Student: The target is large subunit ribosomal protein L7/L12 from Nannocystis.

Target sequence: MAVAREDVIAYLGRLGPAELQELILELEDLWGMEPVYAGPVHVTMGAPLYDPNERMGIPEFDVVLLSPGPRRVQVMKTIREAVPLGLAEVMVLVDQTPSVVARGLVQYEAQALRVALEALGAKVEIR

Starting minibinder: MSRRRRERRERASPPEARVFEMLDAAIAEMEATGEPGLPVTTESGMRFTREDLIDLLDWILEDDDDSDADARYVYAELKSARAALRRRR

The two are predicted to dock like this:
């Protein structure tokens, strides 16, 4: 049976904290690893298939929201579309400016997010 | 606030609960002043207009899942609030 993507997202959004923790543990066991979100470069085994420093840039930029401007909800929506944050987290970030809305982006990602937010009237800084 | 309204709001997730707080503040201000499109101010000083609240409700209701019986009452109340805010225009 095919499962629609919308159904999976809705299911995940309804999970309580204990159910979510249990799902995370099952996924970690299935994949046999701990997630490494912004982990160090592992250079102990053979050459990588590609050179990330030459092809993608170094993911070192943070985007700081200094002011959400007059279009707050559109700013919140733009941030949630660009980074893996929930709505509650994004509401806090926009409400408690200045705030770091994204960390560890490559330059073009950081600039794209800044441009999108500035188009809505927000004040943004790349650090 | 009635017991049934409080009980439904206590079952809301964090984003919906925050929206109910803003709606309650907006309603109280409208009752006190009679002004449409009232801005509400959060504890951090962020001002949300009537249009901001409508946009936020539209966004939250975009992800509404009618199959979730526990959330259905919350979403029905949010839909009613959205309709009331739109009628003030």
């Amino acid at each position: 049976m095919a499962v629609a993507r919308e159904d999976v997202i809705a299911y995940l959004g309804r999970l309580g904290p204990a159910e979510l923790q249990e799902l995370i543990l099952e996924l970690e066991d299935l994949w046999g690893m701990e997630p490494v979100y912004a982990g160090p470069v592992h250079v102990t085994m053979g050459a990588p298939l590609y050179d990330p420093n030459e092809r993608m840039g170094i993911p070192e930029f943070d985007v700081v929201l200094l002011s959400p401007g007059p279009r707050r909800v559109q700013v919140m929506k733009t941030i949630r579309e660009a980074v893996p944050l929930g709505l509650a987290e994004v509401m806090v970030l926009v409400d408690q400016t200045p705030s770091v809305v994204a960390r560890g982006l490559v330059q073009y990602e950081a600039q794209a997010l800044r441009v999108a937010l500035e188009a809505l009237g927000a004040k943004v800084e790349i650090r | 606030m009635s017991r049934r309204r409080r009980e439904r709001r206590e079952r809301a997730s964090p984003p919906e609960a925050r929206v109910f707080e803003m709606l309650d503040a907006a309603i109280a201000e409208m009752e006190a002043t009679g002004e449409p499109g009232l801005p509400v101010t959060t504890e951090s000083g962020m001002r949300f207009t009537r249009e901001d609240l409508i946009d936020l409700l539209d966004w939250i209701l975009e992800d509404d899942d009618d199959s979730d019986a526990d959330a259905r009452y919350v979403y029905a109340e949010l839909k009613s609030a959205r309709a009331a805010l739109r009628r003030r225009r």

Tutor: All structures and binding effects here are computed predictions, not laboratory measurements.

Student: The first trial is p.Pro39Glu, at a binder loop position with no steady target contact. Would you keep the variant or drop it?

Tutor: Keep it; predicted binding improves. Glu39 makes no steady contact either, but elsewhere binder Asp66 meets target Leu87, binder Asp70 hydrogen-bonds to the backbone of target Ala88, and binder Tyr73 rests against target Met91. The benefit seems indirect, perhaps from a more flexible loop.

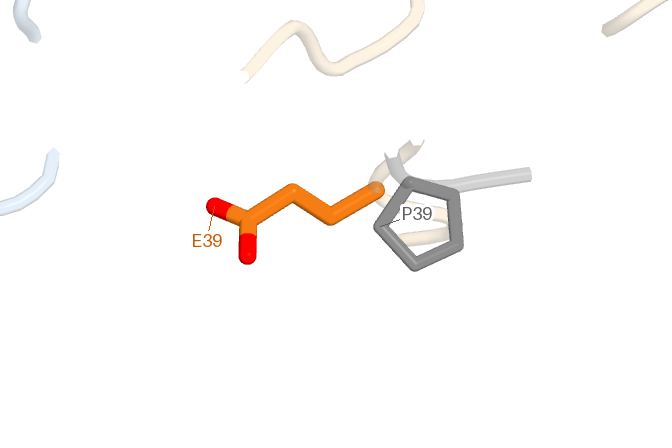
The p.Pro39Glu site, with the old side chain gray and the new one orange; target residues, otherwise blue, are too distant to appear. Dashes in these pictures mark polar contacts in a single prediction; the text follows the consensus of the predictions, so the two can differ.

Student: Binder Met46, on a strand, lies against target Met91 and Asp95. Weaker or stronger with p.Met46Glu?

Tutor: Far weaker in the prediction, with no reliable placement of the binder. Glutamate probably puts an unwelcome charge beside a nonpolar methionine and an acid.

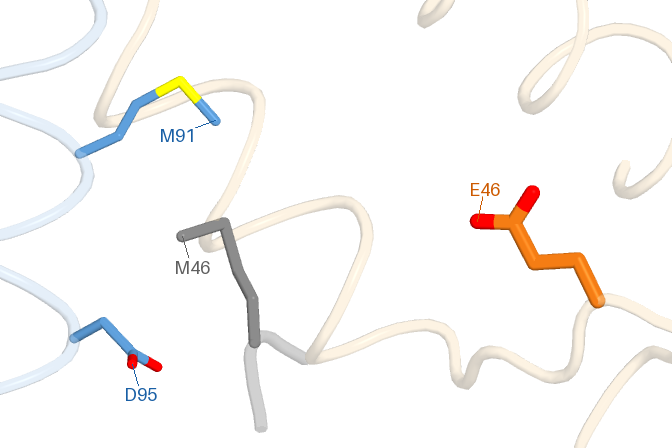
The p.Met46Glu variant laid onto the earlier pose, beside target Met91 and Asp95.

Student: Binder Trp59, in the third helix, touches target Met76, Lys77, Arg80 and Leu87. Describe how the p.Trp59Leu variant binds compared with the best design so far.

Tutor: It is predicted to bind much more weakly, so Trp59 stays. No convincing bound arrangement emerges, suggesting that this version of the binder depends on the ring's broad contact.

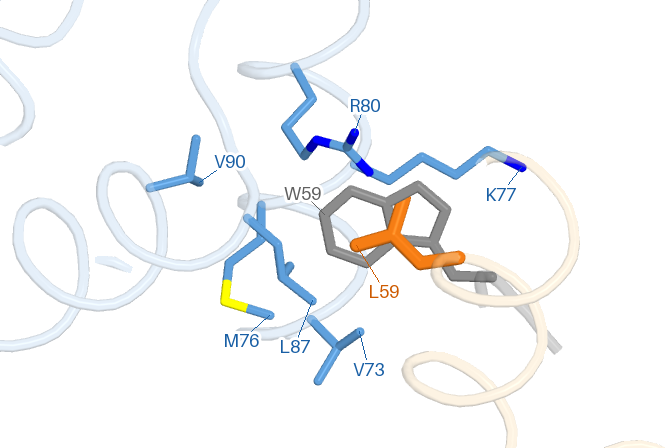
The p.Trp59Leu site with target Val73, Met76, Lys77, Arg80 and Leu87.

Student: Binder Asp66, in a loop, forms a salt bridge with target Arg80 and touches target Leu87. Following p.Asp66Ile, how does the binder compare?

Tutor: It binds better in the model, and the replacement is carried forward. Ile66 gives up the salt bridge but still touches target Leu87, which probably prefers a nonpolar neighbour.

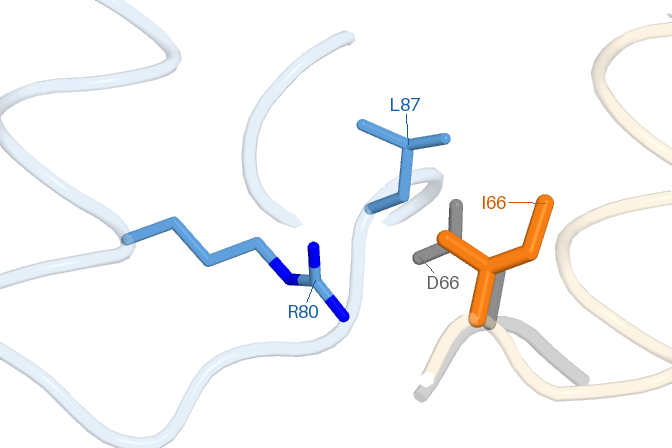
The p.Asp66Ile site with target Arg80 and Leu87.

Student: Binder Trp59 still touches target Met76, Lys77, Arg80 and Leu87. With Ile66 in the binder, does p.Trp59Leu weaken binding?

Tutor: No, it is now predicted to strengthen it, so Leu59 is kept. It contacts target Val73, Lys77 and Leu87, although binder Glu62 loses its salt bridge to target Lys77 and binder Asp70 its bond to target Ala88. Only binder position 66 differs from the earlier attempt, so Ile66 may supply enough nonpolar support to make the large ring dispensable.

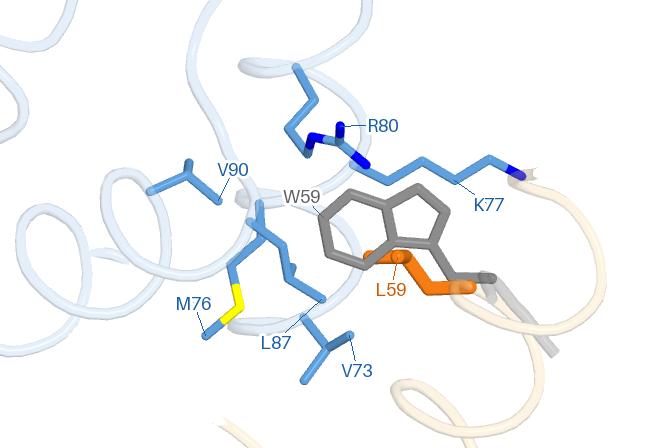
The p.Trp59Leu site among target Val73, Met76, Lys77, Arg80 and Leu87.

Student: Binder Asp70, in the fourth helix, touches target Gly86, Leu87 and Ala88, hydrogen-bonding to that leucine's backbone. Is p.Asp70Met a good or bad idea for binding?

Tutor: Bad idea; predicted binding drops sharply. Met70 touches the same residues without the hydrogen bond. Binder Asp65 also loses its backbone bond to target Arg80, and new links from binder Arg47 to target Asp95 do not compensate. The aspartate probably anchors the target's backbone in a way methionine cannot.

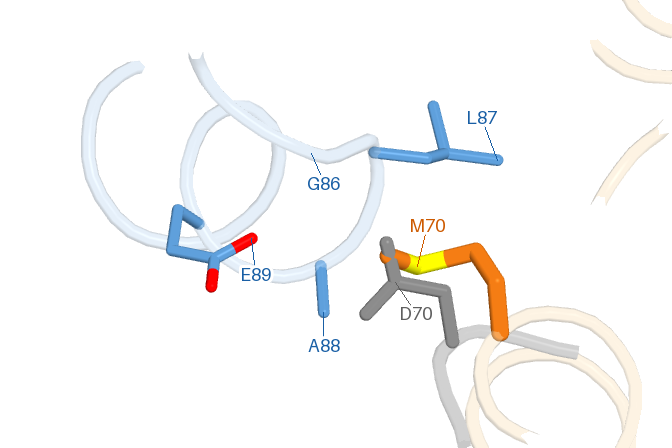
The p.Asp70Met site with target Gly86, Leu87, Ala88 and Glu89.

Student: Binder Glu21, in the second helix, has no lasting target contact. Would you keep p.Glu21Asp or drop it?

Tutor: Either way; predicted binding hardly shifts, and Glu21 stays. The shorter acid also makes no steady contact, and binder Glu62 regains its bridge to target Lys77 without evident benefit.

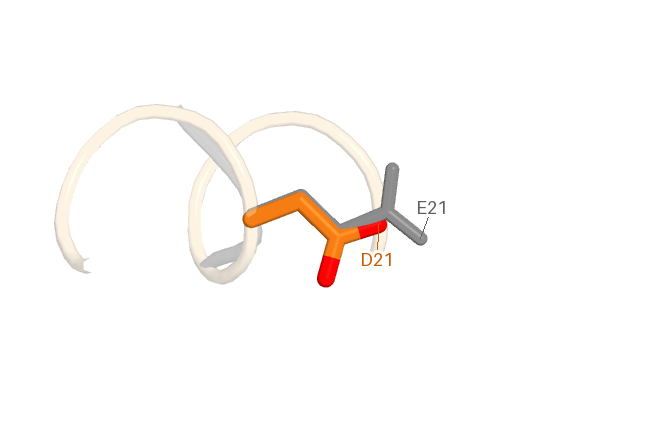
The p.Glu21Asp site, with no target residue near enough to draw.

Student: Binder Ala26, in the same helix, is also off the interface. Weaker or stronger with p.Ala26Leu?

Tutor: Neither, by prediction, so it is not carried forward. Leu26 does not engage the target, and the loss of contact between binder Leu59 and target Val73 appears to cost little.

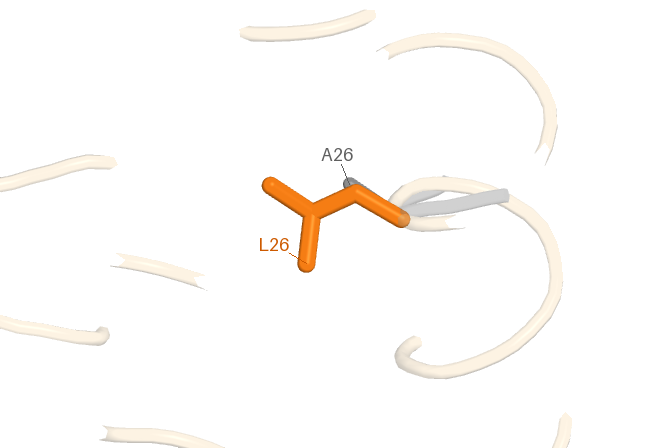
The p.Ala26Leu site, with no target residue within drawing range.

Student: Binder Met46 still rests on target Met91 and Asp95. Describe how p.Met46Glu binds against the best design so far, which now has Leu59 and Ile66.

Tutor: More weakly, the model predicts. This time the binder docks, and Glu46 forms a salt bridge with target Arg72. However, it loses target Met91 and sits close to the negative charge of target Asp95, which likely outweighs the new bridge.

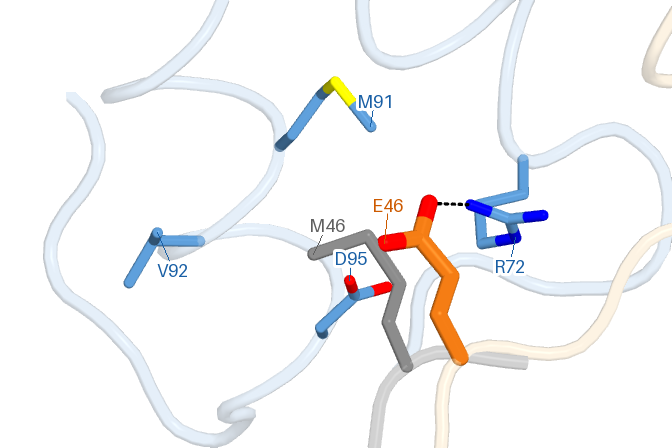
The p.Met46Glu site with target Arg72, Met91, Val92 and Asp95.

Student: Binder Asp55, in the third helix, leans on target Val73. Following p.Asp55Phe, how does binding compare?

Tutor: It is predicted to be far worse. Phe55 reaches target Val73 and Gln74, but the binder shifts, separating its Asp52 from target Arg72 and its Leu59 from target Val73. The ring may be too bulky for the original fit.

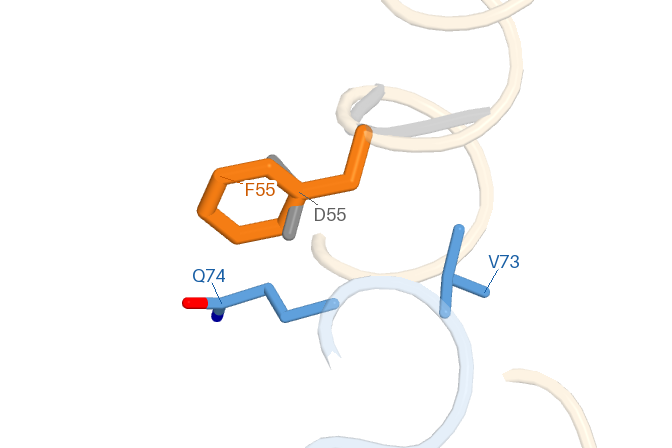
The p.Asp55Phe site with target Val73 and Gln74, the old binder laid onto the new pose.

Student: Binder Pro14 and Leu38 have no steady target contact, while binder Tyr73 touches target Ala88 and Met91. Does p.Pro14Gly + p.Leu38Pro + p.Tyr73Phe make a weaker binder?

Tutor: Yes, a much weaker one in the prediction. Binder Phe73 adds target Met76 and Leu87 to its contacts, while the other two remain off the interface. The binder moves, gaining some contacts but losing the salt bridges from its Asp52 and Asp63 to target Arg72 and Arg80. A helix glycine or loop proline could disturb the fold, but no single replacement can be blamed.

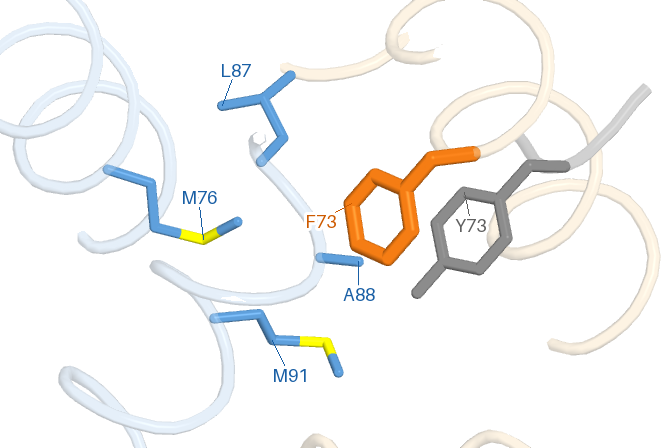
The p.Tyr73Phe site with target Met76, Leu87, Ala88 and Met91, the old binder laid onto the new pose.

Student: Binder Asp52, in the third helix, forms a salt bridge with target Arg72. Is p.Asp52Asn a good or bad idea?

Tutor: Bad idea; computed binding drops. Asn52 only grazes target Pro70, Arg72 and Val73, apparently surrendering the charge pair without adding useful packing.

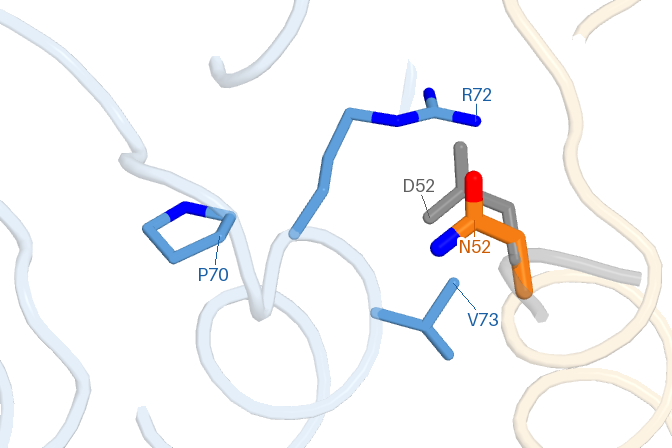
The p.Asp52Asn site with target Pro70, Arg72 and Val73.

Student: Binder Met46 contacts target Met91 and Asp95, whereas binder Leu57 and Ala69, both helical, make no steady contact. Keep or drop p.Met46Ile + p.Leu57Ala + p.Ala69Glu?

Tutor: Drop it; predicted binding suffers. Ile46 retains both partners and the other two gain none. Binder Ile60 loses target Leu87, though binder Arg47 and Glu62 gain polar links. These contacts do not reveal which replacement is responsible.

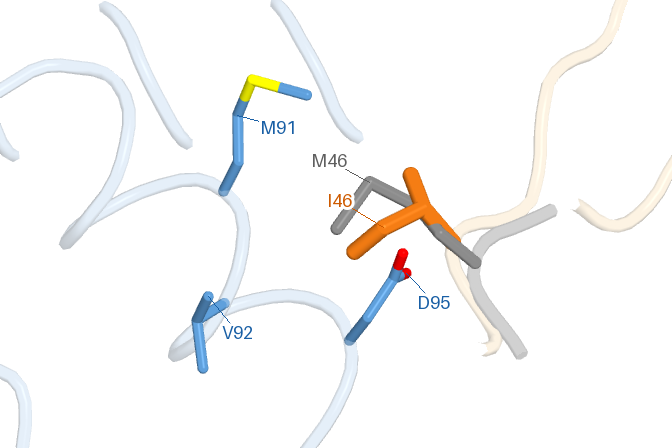
The p.Met46Ile site with target Met91, Val92 and Asp95.

Student: Binder Leu59 sits against target Val73, Lys77 and Leu87. Weaker or stronger with p.Leu59Ala?

Tutor: Weaker, as modelled. Ala59 holds none of those contacts, presumably because a methyl group cannot reach far enough.

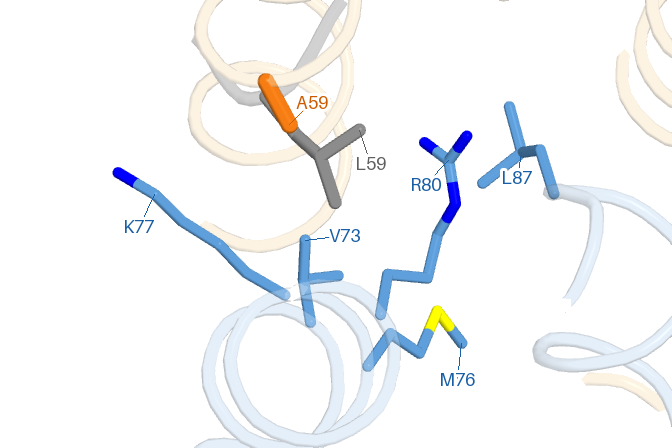
The p.Leu59Ala site with target Val73, Lys77 and Leu87.

Student: Binder Phe48, on the same strand as Met46, presses against target Met91. Describe how p.Phe48Glu binds compared with the best design so far.

Tutor: It is expected to bind far more weakly, and the model finds no dependable docking position. As at binder position 46, a charge seems a poor substitute for nonpolar contact with target Met91.

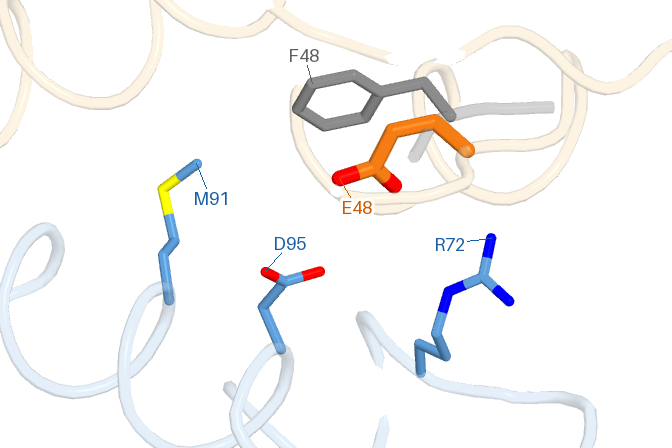
The p.Phe48Glu variant laid onto the earlier pose, with target Arg72, Met91 and Asp95.

Student: Back at binder Leu59, with its contacts to target Val73, Lys77 and Leu87, how does binding compare following p.Leu59His?

Tutor: It is predicted to be comparable, and Leu59 stays. His59 touches target Lys77 and hydrogen-bonds to target Arg80, which loses its bond to binder Asp65. Binder Glu62 again pairs with target Lys77, so polar gains may offset the lost packing.

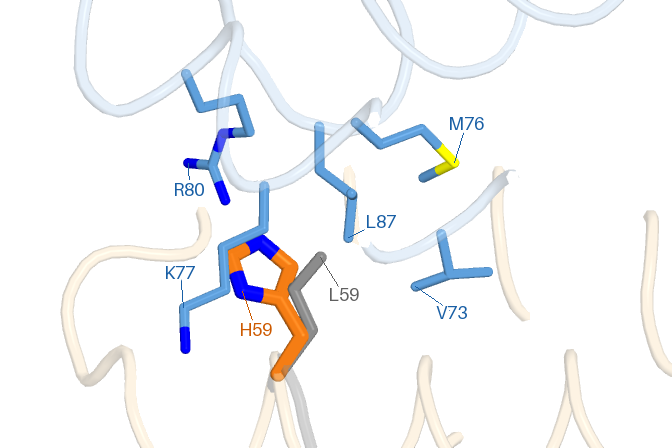
The p.Leu59His site with target Val73, Lys77, Arg80 and Leu87.

Student: Binder Thr49, in a loop, brushes target Arg72, binder Asp52 forms a salt bridge with it, and binder Tyr73 touches target Ala88 and Met91. Does p.Thr49Glu + p.Asp52Tyr + p.Tyr73Phe make a weaker binder?

Tutor: No, a stronger one by prediction, and all three are kept. Binder Glu49 only brushes target Arg72, but Tyr52 spreads over target Arg72, Val73 and Met76, and Phe73 adds target Val92. Binder Arg47 gains hydrogen bonds and a salt bridge with target Asp95. Broader packing may repay the lost charge pair, though this trial alone cannot assign credit.

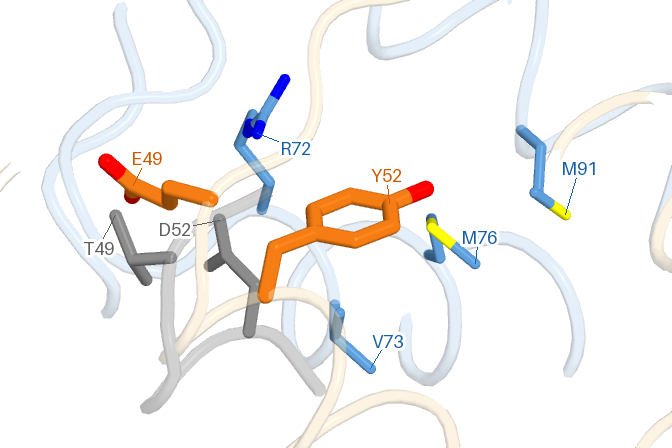
The p.Asp52Tyr and p.Thr49Glu sites with target Arg72, Val73, Met76 and Met91.

Student: Binder Tyr52 now covers target Arg72, Val73 and Met76. Is p.Tyr52Asp a good or bad idea?

Tutor: Bad idea; predicted affinity falls. Asp52 scarcely reaches target Arg72 and Val73, the old salt bridge does not return, and binder Arg47 loses its links to target Asp95. This isolates Tyr52 as a contributor in this setting, probably through its wider contact surface.

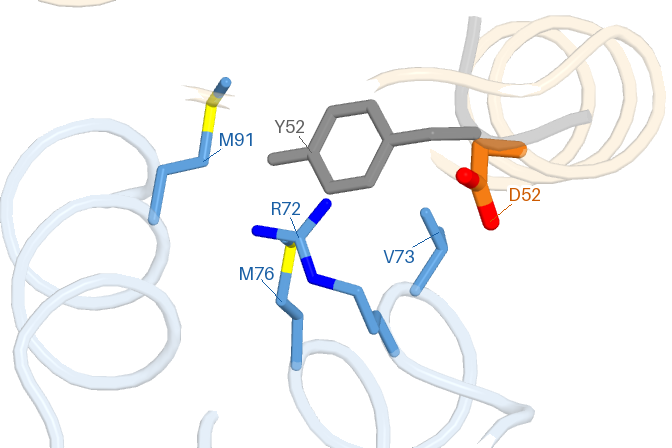
The p.Tyr52Asp site with target Arg72, Val73, Met76 and Met91.

Student: Which design is best overall?

Tutor: The one carrying p.Pro39Glu + p.Thr49Glu + p.Asp52Tyr + p.Trp59Leu + p.Asp66Ile + p.Tyr73Phe. It is predicted to bind far better than the start, with a confidently modelled interface.

Final sequence: MSRRRRERRERASPPEARVFEMLDAAIAEMEATGEPGLEVTTESGMRFEREYLIDLLDLILEDDDISDADARFVYAELKSARAALRRRR

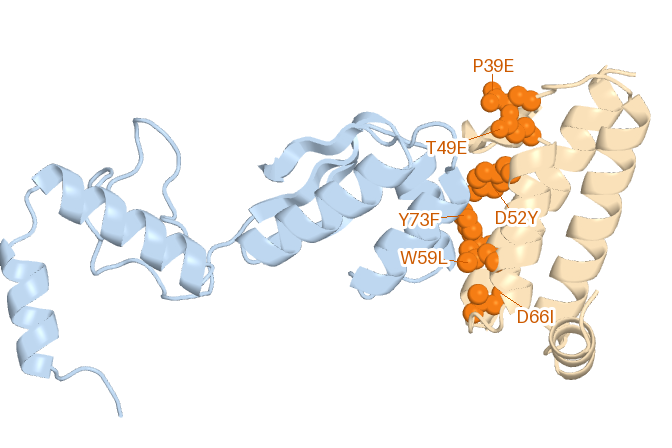
The final complex, with the target pale blue, the binder pale orange and side chains that differ from the start as orange spheres.

Student: What does this target want from a binder?

Tutor: The predictions favor nonpolar cover for target Met91, from binder Met46, Phe48, Leu56, Phe73 and Val74, and for target Leu87, from binder Ile60 and Ile66. At binder position 52 they favor tyrosine lying across target Arg72, Val73 and Met76. Binder position 59 needs enough reach to meet target Lys77: leucine or histidine serves once Ile66 is present, whereas tryptophan does far better than leucine without it.

Polar contacts surround this packing, with binder Asp70 bonding to the backbone of target Leu87 and binder Arg47 pairing with target Asp95. An extra salt bridge alone, however, does not ensure better predicted binding. On the binder, the predictions argue against glutamate at 46 or 48, asparagine or a return to aspartate at 52, a bulky phenylalanine at 55, a short alanine at 59, and methionine in place of the hydrogen-bonding aspartate at 70.